Mutating an antibody Fv against a TIGR02450 family Trp-rich protein

The target was a Trp-rich protein of the TIGR02450 family from Alteromonadales, or possibly one domain of it.

Target sequence: MTQKNVVNPKHLLHSKWTAQQVVKKQKHFIVVELIVDDDNVVQACDIEAVINQQRQRIDWRLLKDKTVWLPGWK

Starting Fv: VH: QVQLVQSGAEVKKPGASVKVSCKASGYTFKNYYMSWVRQAPGQGLEWMGWILPYYGTTSYNQKLQGRVTMTTDTSTSTAYMELRSLRSDDTAVYYCARLRYYLLGLLDYWGQGTLVTVSS VL: DIVMTQSPDSLAVSLGERATINCKSSQSLLEKPLEINLLTWYQQKPGQPPKLLIYWASRRYSGVPDRFSGSGSGTDFTLTISSLQAEDVAVYYCQSGKDDILTFGQGTKLEIK

The two are predicted to dock like this:
């Protein structure tokens, strides 16, 4: 079994995520911005915690880690 | 600052079409849904649909399905709403409004409105 | 299809007094995983576009005065103006965000008595 979520950067914007470990009551997230390079390749994204609207920028590939992220709001 | 500026008022005859524009500034245009909402004189608000410019995906109010098309031009940060086969009861002020969160349903910035009058 | 019903259709309230506007939806607006009610309130003054007041039933939008508050859950929601001011004369709308569509109530006209 892989430890990876299937993540397609072409469908990343507004994707929904649930943190496996809840920190600061932040459990549910949505991708609200894509950060692309000069070749229009996605490098990072901003995720926003639904509860308090705090944003953080992450390497989008971190969403592939099933031990940290579940796809969807669960 | 976020600003939505719409095209000017229009007078149309029944059976014609109208295309209203909404030019956005002050945010990353392609990342936010744009909704269109209309209001007939003295009446309430009616949601017409939304478009996400990044993917070009749309959803329309079922009552308008087949008569409305929403498009965008991301190079000019402009959204468009076209309503076809106009009738007199399409007379309304048409608003564009930005959807702050997908699926979470709040319109945080509104255009100034465009009066479309349909009369024979 | 979801139906949003406001009551009353209009009301008149004296300056400084409490105004209460009710909104009922035909279906629950509670988004279970998030525990958020997808209910929004707007204010529309004559000749102006609507303005966002309250979202997710009870959260006040930035710049909205403290006298505006929202409450309720599920199908029954309330907008309260604790001390009416002259500038609060407007039509107020509730709106559902359920099922990725936006549905407005019919509006409530608020006047000074």
């Amino acid at each position: 079994m892989t430890q990876k979520n299937v993540v397609n950067p072409k469908h990343l914007l507004h994707s929904k995520w649930t943190a496996q470990q809840v920190v600061k009551k932040q459990k549910h997230f949505i991708v609200v911005e894509l950060i692309v390079d000069d070749d229009n390749v996605v490098q990072a994204c901003d995720i926003e915690a639904v509860i308090n609207q705090q944003r953080q920028r992450i390497d989008w590939r971190l969403l592939k880690d099933k031990t940290v992220w579940l796809p969807g709001w669960k | 600052q976020v600003q939505l500026v719409q095209s000017g008022a229009e007078v149309k005859k029944p059976g014609a079409s109208v295309k209203v524009s909404c030019k956005a500034s002050g945010y990353t245009f392609k990342n936010y849904y744009m909704s269109w909402v209309r209001q007939a004189p003295g009446q309430g608000l009616e949601w017409m649909g939304w478009i996400l410019p990044y993917y070009g995906t749309t959803s329309y109010n079922q009552k308008l399905q087949g008569r409305v098309t929403m498009t965008t031009d991301t190079s000019t940060s402009t959204a468009y709403m076209e309503l076809r086969s106009l009738r007199s009861d399409d007379t309304a002020v048409y608003y564009c409004a930005r959807l702050r969160y997908y699926l979470l349903g709040l319109l945080d910035y509104w255009g100034q409105g465009t009066l479309v009058t349909v009369s024979s | 299809d979801i139906v949003m019903t406001q009551s009353p259709d209009s009301l008149a309230v004296s300056l400084g007094e409490r105004a209460t506007i009710n909104c009922k939806s035909s279906q629950s607006l509670l988004e279970k995983p998030l525990e958020i009610n997808l209910l929004t309130w707007y204010q529309q003054k004559p000749g102006q576009p609507p303005k966002l007041l309250i979202y997710w039933a009870s959260r006040r939008y930035s710049g909205v005065p403290d006298r505006f508050s929202g409450s309720g859950s599920g199908t029954d929601f309330t907008l309260t103006i604790s001390s009416l001011q002259a500038e609060d004369v407007a039509v107020y709308y509730c709106q559902s965000g359920k099922d990725d569509i936006l549905t407005f109530g019919q509006g409530t006209k608020l006047e000074i008595k």

The starting heavy chain (HC) lay against target residues Lys10 to His14, Lys16, Glu33, Leu34, Glu48 and Arg55. The light chain (LC) reached His28, Val50 and Ile51, and both chains met Gln53 and Trp73. Numbering is sequential along each chain, and residues without an HC or LC prefix belong to the target. All structures and binding effects here were computed, not measured. Each variant was compared with the baseline, the best design up to that point.

1. HC Y55R was paired with LC L34S. HC Tyr55 had hydrogen-bonded to the backbone of Lys10, Leu12 and Leu13, while LC Leu34 had rested against His28, Val50 and Trp73. The binder ended up with far worse predicted binding and could not be placed reliably. Serine may have left a hydrophobic patch uncovered, or arginine may have been repelled by Lys10.

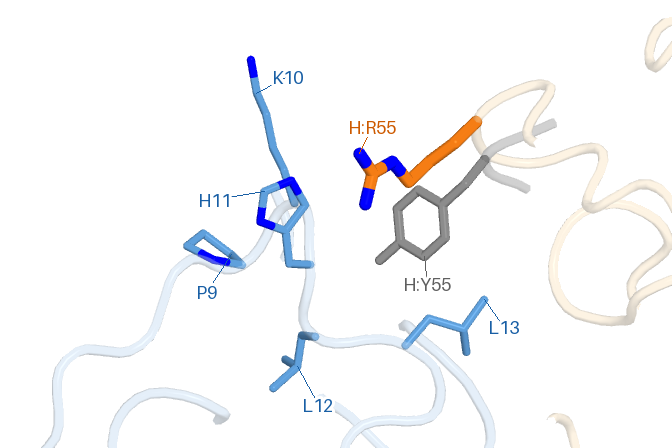
HC Y55R beside target Pro9 to Leu13, with the old side chain gray, the new one orange and target residues blue. The close-ups each come from a single predicted structure, whose polar contacts are dashed; some don't hold up in repeat predictions, and the text doesn't count them.

2. HC Y32W replaced a hydrogen-bond partner of Arg55, and LC L34Y replaced the leucine against His28, Val50 and Trp73. The predicted change in binding was a large decrease. No dependable pose emerged, so crowding by either larger side chain remained only a guess.

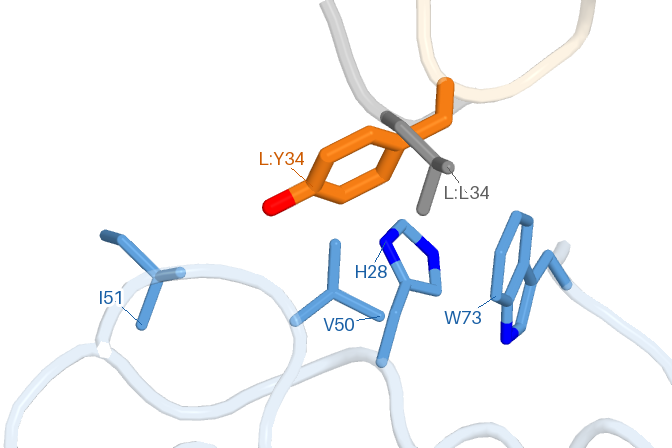
LC L34Y with target His28, Val50, Ile51 and Trp73.

3. HC Y55D and HC Y102D removed the tyrosines on the Lys10 loop and against His14 and Lys16, respectively. The modelled grip tightened, and this variant became the baseline. HC Asp55 made no lasting contact, and HC Asp102 lay against Val32 and Glu48 despite sharing the latter's charge. HC Tyr101 moved from Glu48 to His14 and Lys16, HC Leu103 reached Gln53, and HC Arg100 lost its salt bridge to Glu48. The rearrangement of CDR-H3 may have outweighed the losses, though neither mutation was tested alone.

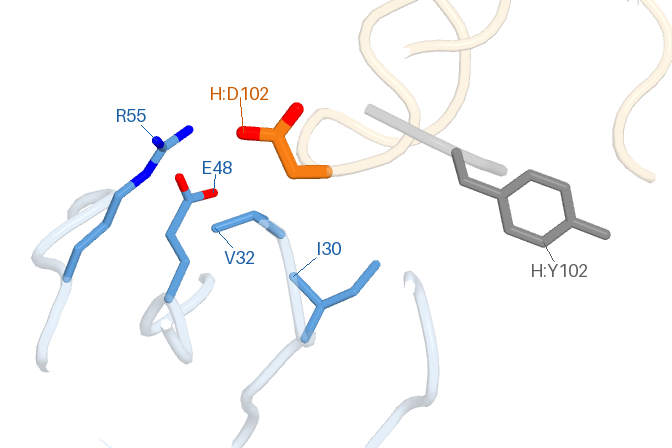
HC Y102D near target Ile30, Val32, Glu48 and Arg55, with the old binder superposed on the new pose.

4. HC N31S was combined with LC E31H. HC Asn31 had touched Glu33 and made a backbone hydrogen bond with His14; LC Glu31 had no regular partner. Predicted affinity declined sharply, and the pose became uncertain. The earlier contacts did not explain so large a loss.

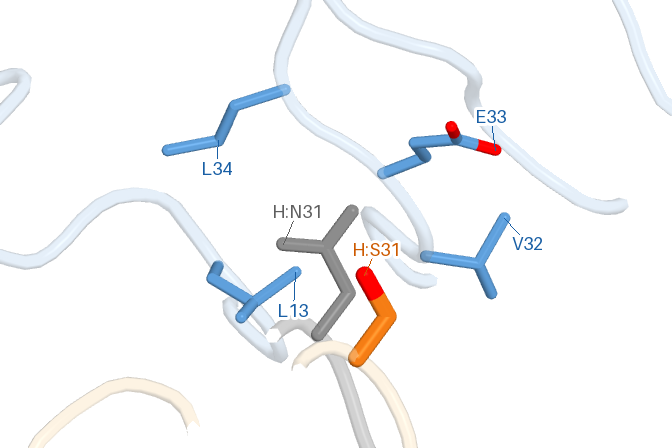
HC N31S with target Leu13, Val32, Glu33 and Leu34.

5. LC L34Q put an amide in place of the leucine on His28, Val50 and Trp73, and LC R59M replaced the arginine bonded to the Ile51 backbone. The Fv was predicted to bind far worse. LC Gln34 kept His28 and Trp73 but lost Val50, LC Met59 found no partner, and the bond from HC Tyr32 to Arg55 disappeared. Methionine's side chain cannot donate a hydrogen bond, and glutamine probably suited the nonpolar patch poorly.

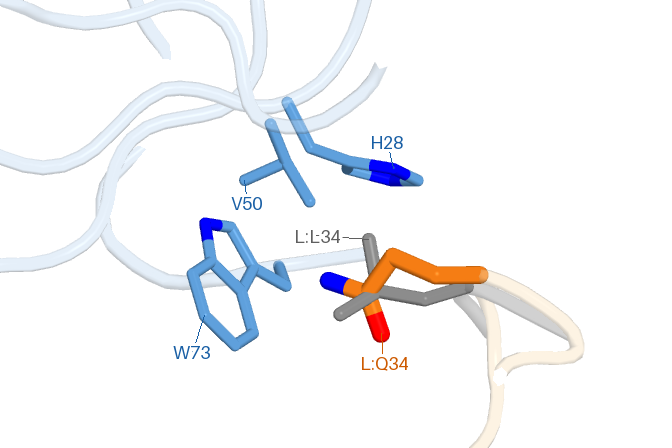
LC L34Q with target His28, Val50 and Trp73.

6. HC D102F and HC L103S changed the aspartate against Val32 and Glu48 and the leucine on Gln53. Computed binding decreased. HC Phe102 settled on His14, and HC Ser103 hydrogen-bonded to Lys16. HC Tyr101 left those two target residues for Glu48, and HC Arg100 regained its salt bridge. This resembled the starting arrangement, suggesting that a ring at HC 102 displaced HC Tyr101 from a better position.

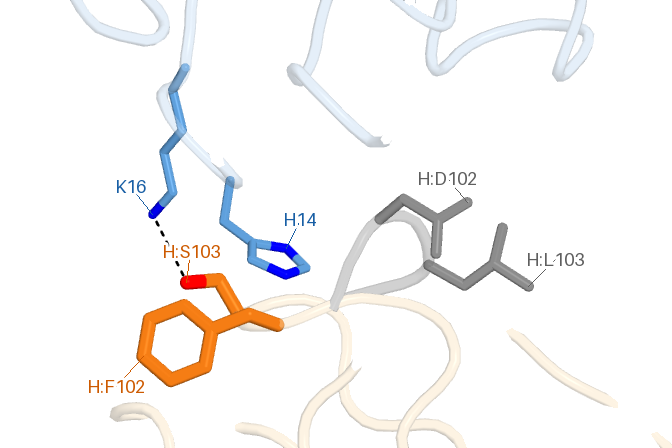
HC D102F and L103S near target His14 and Lys16, with the old binder superposed on the new pose.

7. HC Y101F removed the hydroxyl from the ring lying on His14, Lys16 and Ile30, while HC D108N neutralized a residue with no steady target contact. The predicted grip loosened. HC Phe101 shifted to Glu48, HC Asn108 stayed unengaged, and HC Asp102 and HC Leu103 lost Glu48 and Gln53, respectively. New hydrogen bonds to Glu33 and His28 did not compensate. Either the hydroxyl or the charge may have helped position the loop.

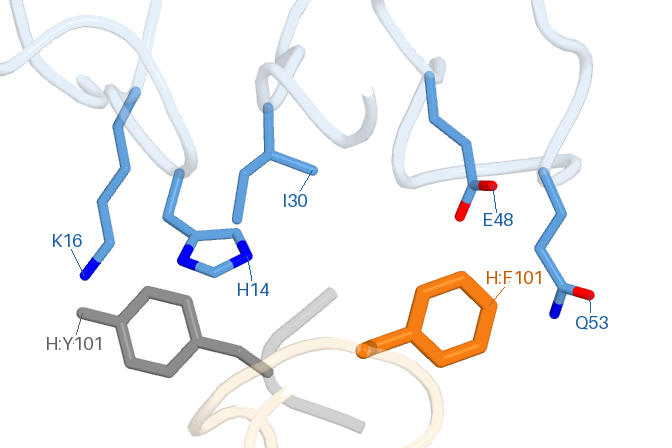
HC Y101F with target His14, Lys16, Ile30, Glu48 and Gln53.

8. HC N31S, at the asparagine contacting His14 and Glu33, was now paired with HC Y54R, at the tyrosine on Leu13 and Leu34. Predicted affinity improved, and both mutations entered the baseline. HC Ser31 kept the backbone bond to His14 and added a hydrogen bond to Glu33, as did HC Thr28. HC Arg54 still lay on both leucines, presumably through its aliphatic stem, while LC Leu34 lost Val50. Better bonding to Glu33 was a plausible cause. Serine's acceptance here also cast suspicion on LC E31H in variant 4.

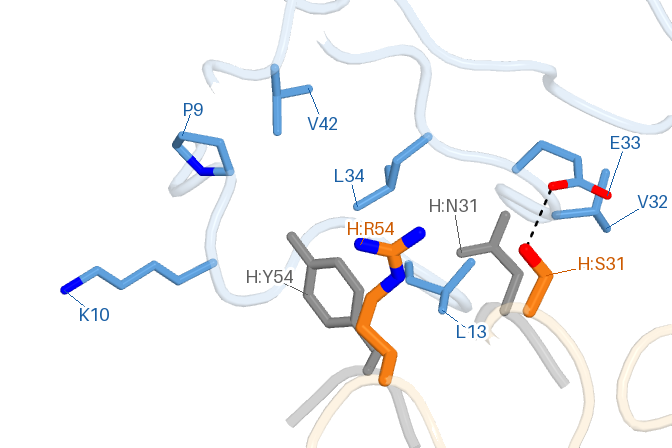
HC N31S and Y54R with target Pro9, Lys10, Leu13, Val32, Glu33, Leu34 and Val42.

9. HC L104I and LC L34F altered leucines that both touched Trp73, the latter also meeting His28. The modelled binder ended up binding much worse, with no trustworthy placement. Both replacements were hydrophobic, so shape may have mattered as well as nonpolarity around Trp73.

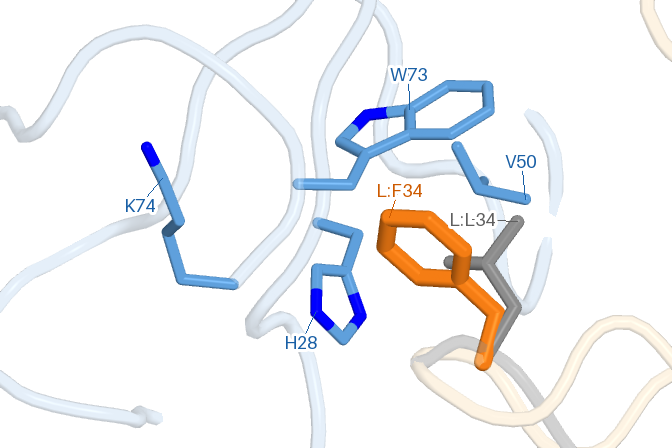
LC L34F near target His28, Val50, Trp73 and Lys74, with the variant superposed on the earlier design's pose.

10. HC L103W enlarged the residue on Gln53, and LC I36R replaced an isoleucine that only grazed Val50. The computed effect on binding was a steep decrease. HC Trp103 stayed on Gln53, LC Arg36 bonded to the Val50 backbone, and HC Asp102 gained a salt bridge to Arg55. However, LC Trp56 lost Val50 and LC Arg59 lost the Ile51 backbone. These CDR-L2 contacts appeared to be worth more than the new ones.

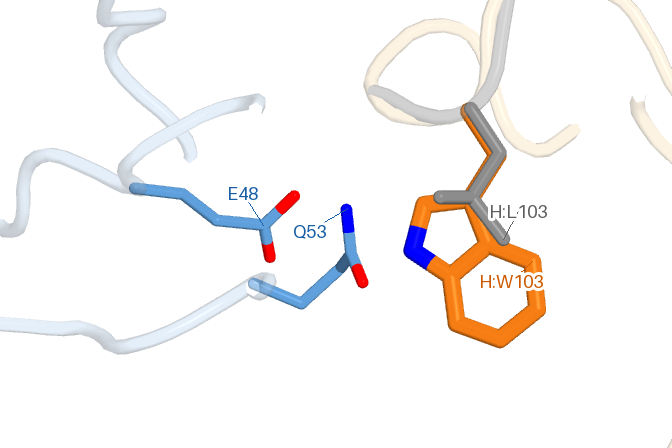
HC L103W with target Glu48 and Gln53.

11. HC T28R replaced a threonine hydrogen-bonded to Glu33, and HC D55Y restored tyrosine where aspartate had been idle. The predicted grip tightened, making this the new baseline. HC Arg28 formed a salt bridge with Glu33, and HC Tyr55 lay against Lys10 and Leu13 and hydrogen-bonded to their backbone. Either could have supplied the gain, which also hinted that variant 3 had advanced despite losing this tyrosine.

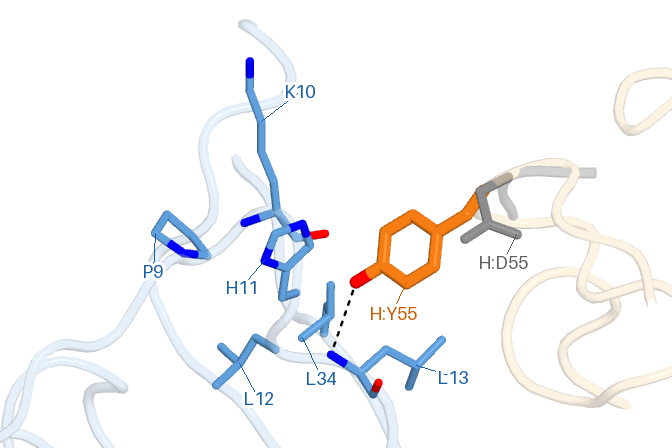
HC D55Y with target Pro9 to Leu13 and Leu34.

12. HC Y101R replaced the ring on His14, Lys16 and Ile30, and HC D102E lengthened the acid beside Val32 and Glu48. Predicted affinity fell heavily, and no reliable complex was obtained. Arginine near Lys16 and a longer acid near Glu48 could each have caused repulsion.

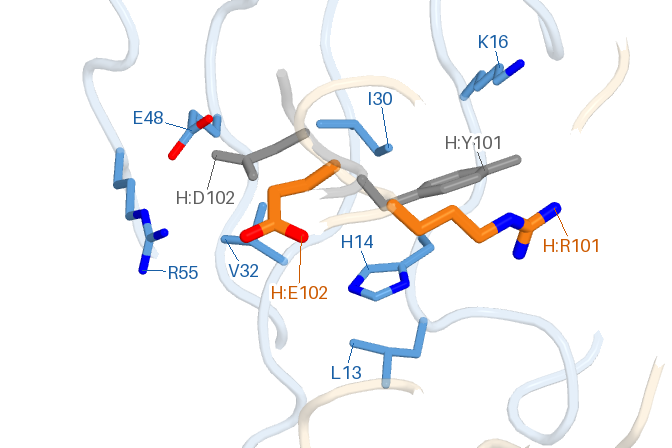
HC Y101R and D102E with target Leu13, His14, Lys16, Ile30, Val32, Glu48 and Arg55.

13. HC Y55D again removed the tyrosine on Lys10 and Leu13, this time with LC L34K at the leucine on His28 and Trp73. The binder was expected to bind far worse, and its position was unresolved. Earlier baselines had tolerated HC Asp55, so a charge against Trp73 was the likelier culprit.

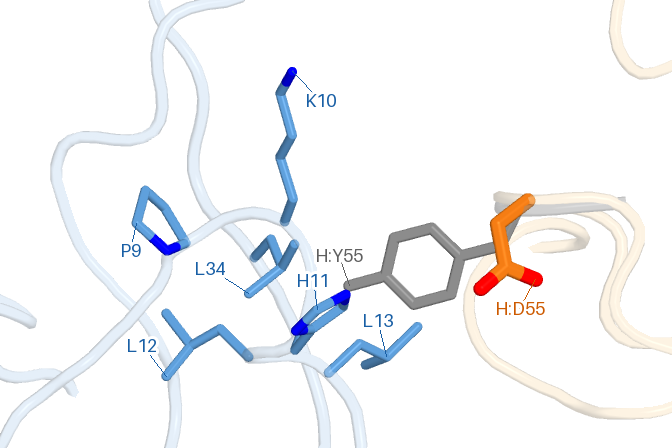
HC Y55D near target Pro9 to Leu13 and Leu34, with the variant superposed on the earlier design's pose.

14. HC Y32I changed a tyrosine that by then only brushed Glu33 and Arg55, and HC Y55W changed the one bonded to the Lys10 and Leu13 backbone. Predicted binding decreased. HC Ile32 made no lasting contact, and HC Trp55 lay on Leu34 instead of the loop. Tryptophan probably could not reproduce tyrosine's hydrogen-bond geometry.

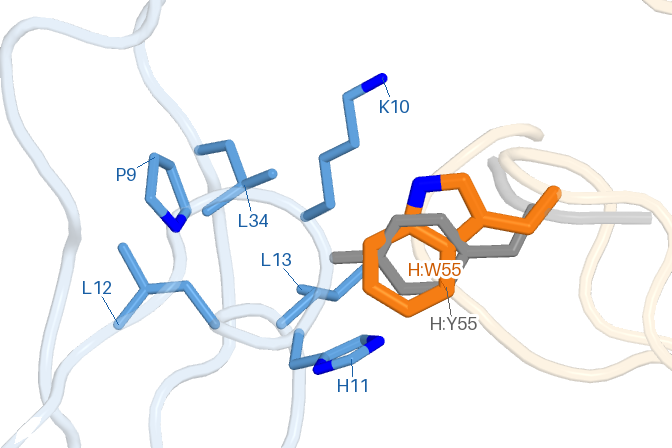
HC Y55W with target Pro9 to Leu13 and Leu34.

15. HC S31M replaced the serine bonded to His14 and Glu33, while HC D102G removed the side chain against Val32 and Glu48. The modelled grip loosened greatly. HC Met31 kept the His14 backbone bond and reached Leu13 and Leu34, but gave up Glu33. HC Gly102 scarcely met His14. CDR-H2 gained bonds to Asn40 and Pro9 while losing contacts with Leu13 and His14. Methionine may have crowded that loop, and glycine may have made CDR-H3 too flexible.

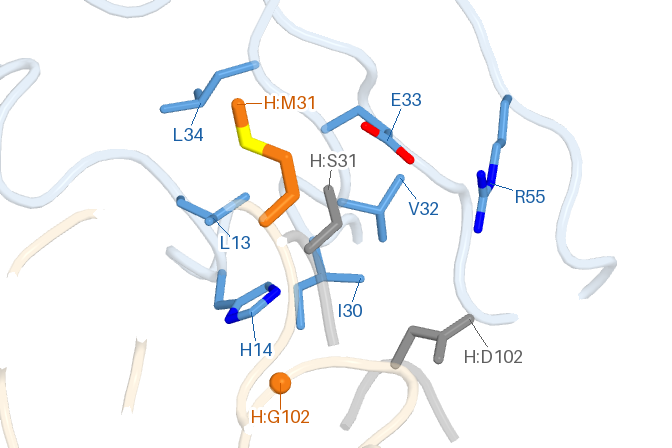
HC S31M and D102G with target Leu13, His14, Ile30, Val32, Glu33, Leu34 and Arg55.

16. HC D102E, at the aspartate beside Val32 and Glu48, was combined with LC I36R, at the isoleucine grazing Val50. Predicted affinity declined steeply. HC Glu102 touched Ile30 and Val32, still near the like-charged Glu48, and LC Arg36 only skimmed Ile51. As in variant 10, LC Trp56 lost Val50 and LC Arg59 lost Ile51, implicating the shared arginine mutation.

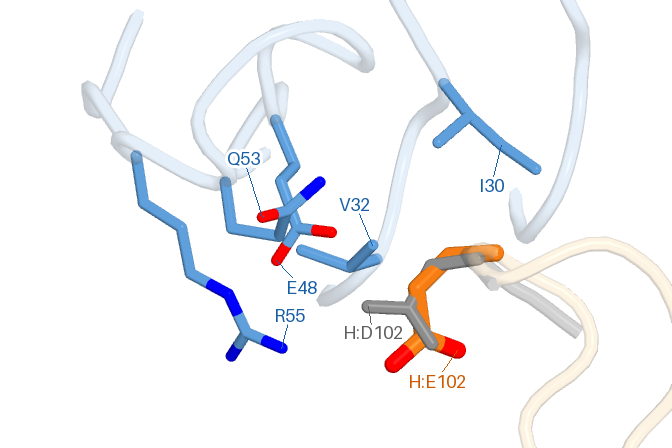
HC D102E with target Ile30, Val32, Glu48, Gln53 and Arg55.

Variant 11 was the best overall, with a confidently modelled interface and far better predicted binding than the start. It carried HC T28R, N31S, Y54R and Y102D, with HC Tyr55 restored and the LC unchanged.

Final Fv: VH: QVQLVQSGAEVKKPGASVKVSCKASGYRFKSYYMSWVRQAPGQGLEWMGWILPRYGTTSYNQKLQGRVTMTTDTSTSTAYMELRSLRSDDTAVYYCARLRYDLLGLLDYWGQGTLVTVSS VL: DIVMTQSPDSLAVSLGERATINCKSSQSLLEKPLEINLLTWYQQKPGQPPKLLIYWASRRYSGVPDRFSGSGSGTDFTLTISSLQAEDVAVYYCQSGKDDILTFGQGTKLEIK

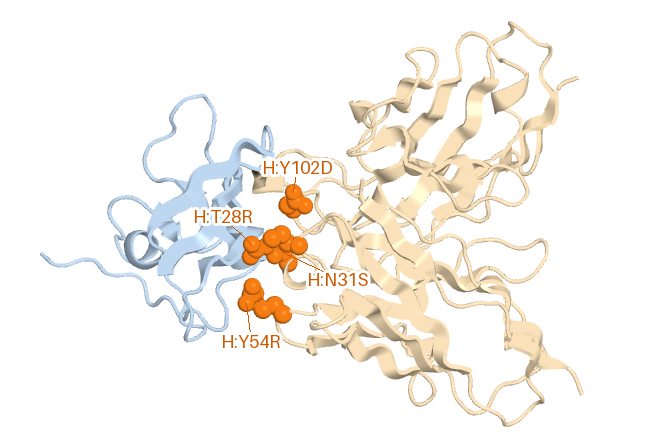
The final complex, with the target pale blue, the binder pale orange and side chains that differ from the start as orange spheres.

Although mutations were only tested in pairs, the predictions favored a consistent arrangement. Glu33 suited a positive side chain at HC 28 and a small hydrogen-bond donor at HC 31. Leu13 and Leu34 accepted the long stem of HC Arg54, and the exposed backbone at Lys10 and Leu13 suited HC Tyr55. His14, Lys16 and Ile30 were best covered by HC Tyr101, with the short HC Asp102 beside it, even at the cost of a salt bridge to Glu48. Leucines at HC 103, HC 104 and LC 34 covered Gln53, Trp73 and His28, while LC Trp56 and LC Arg59 held Val50 and the Ile51 backbone.

The predictions argued against replacing LC Leu34, since small, polar, charged and aromatic substitutes all appeared in much poorer variants. They also disfavored arginine at LC 36, phenylalanine or arginine at HC 101, phenylalanine, glutamate or glycine at HC 102, and new contacts gained at the expense of those on Val50 and Ile51.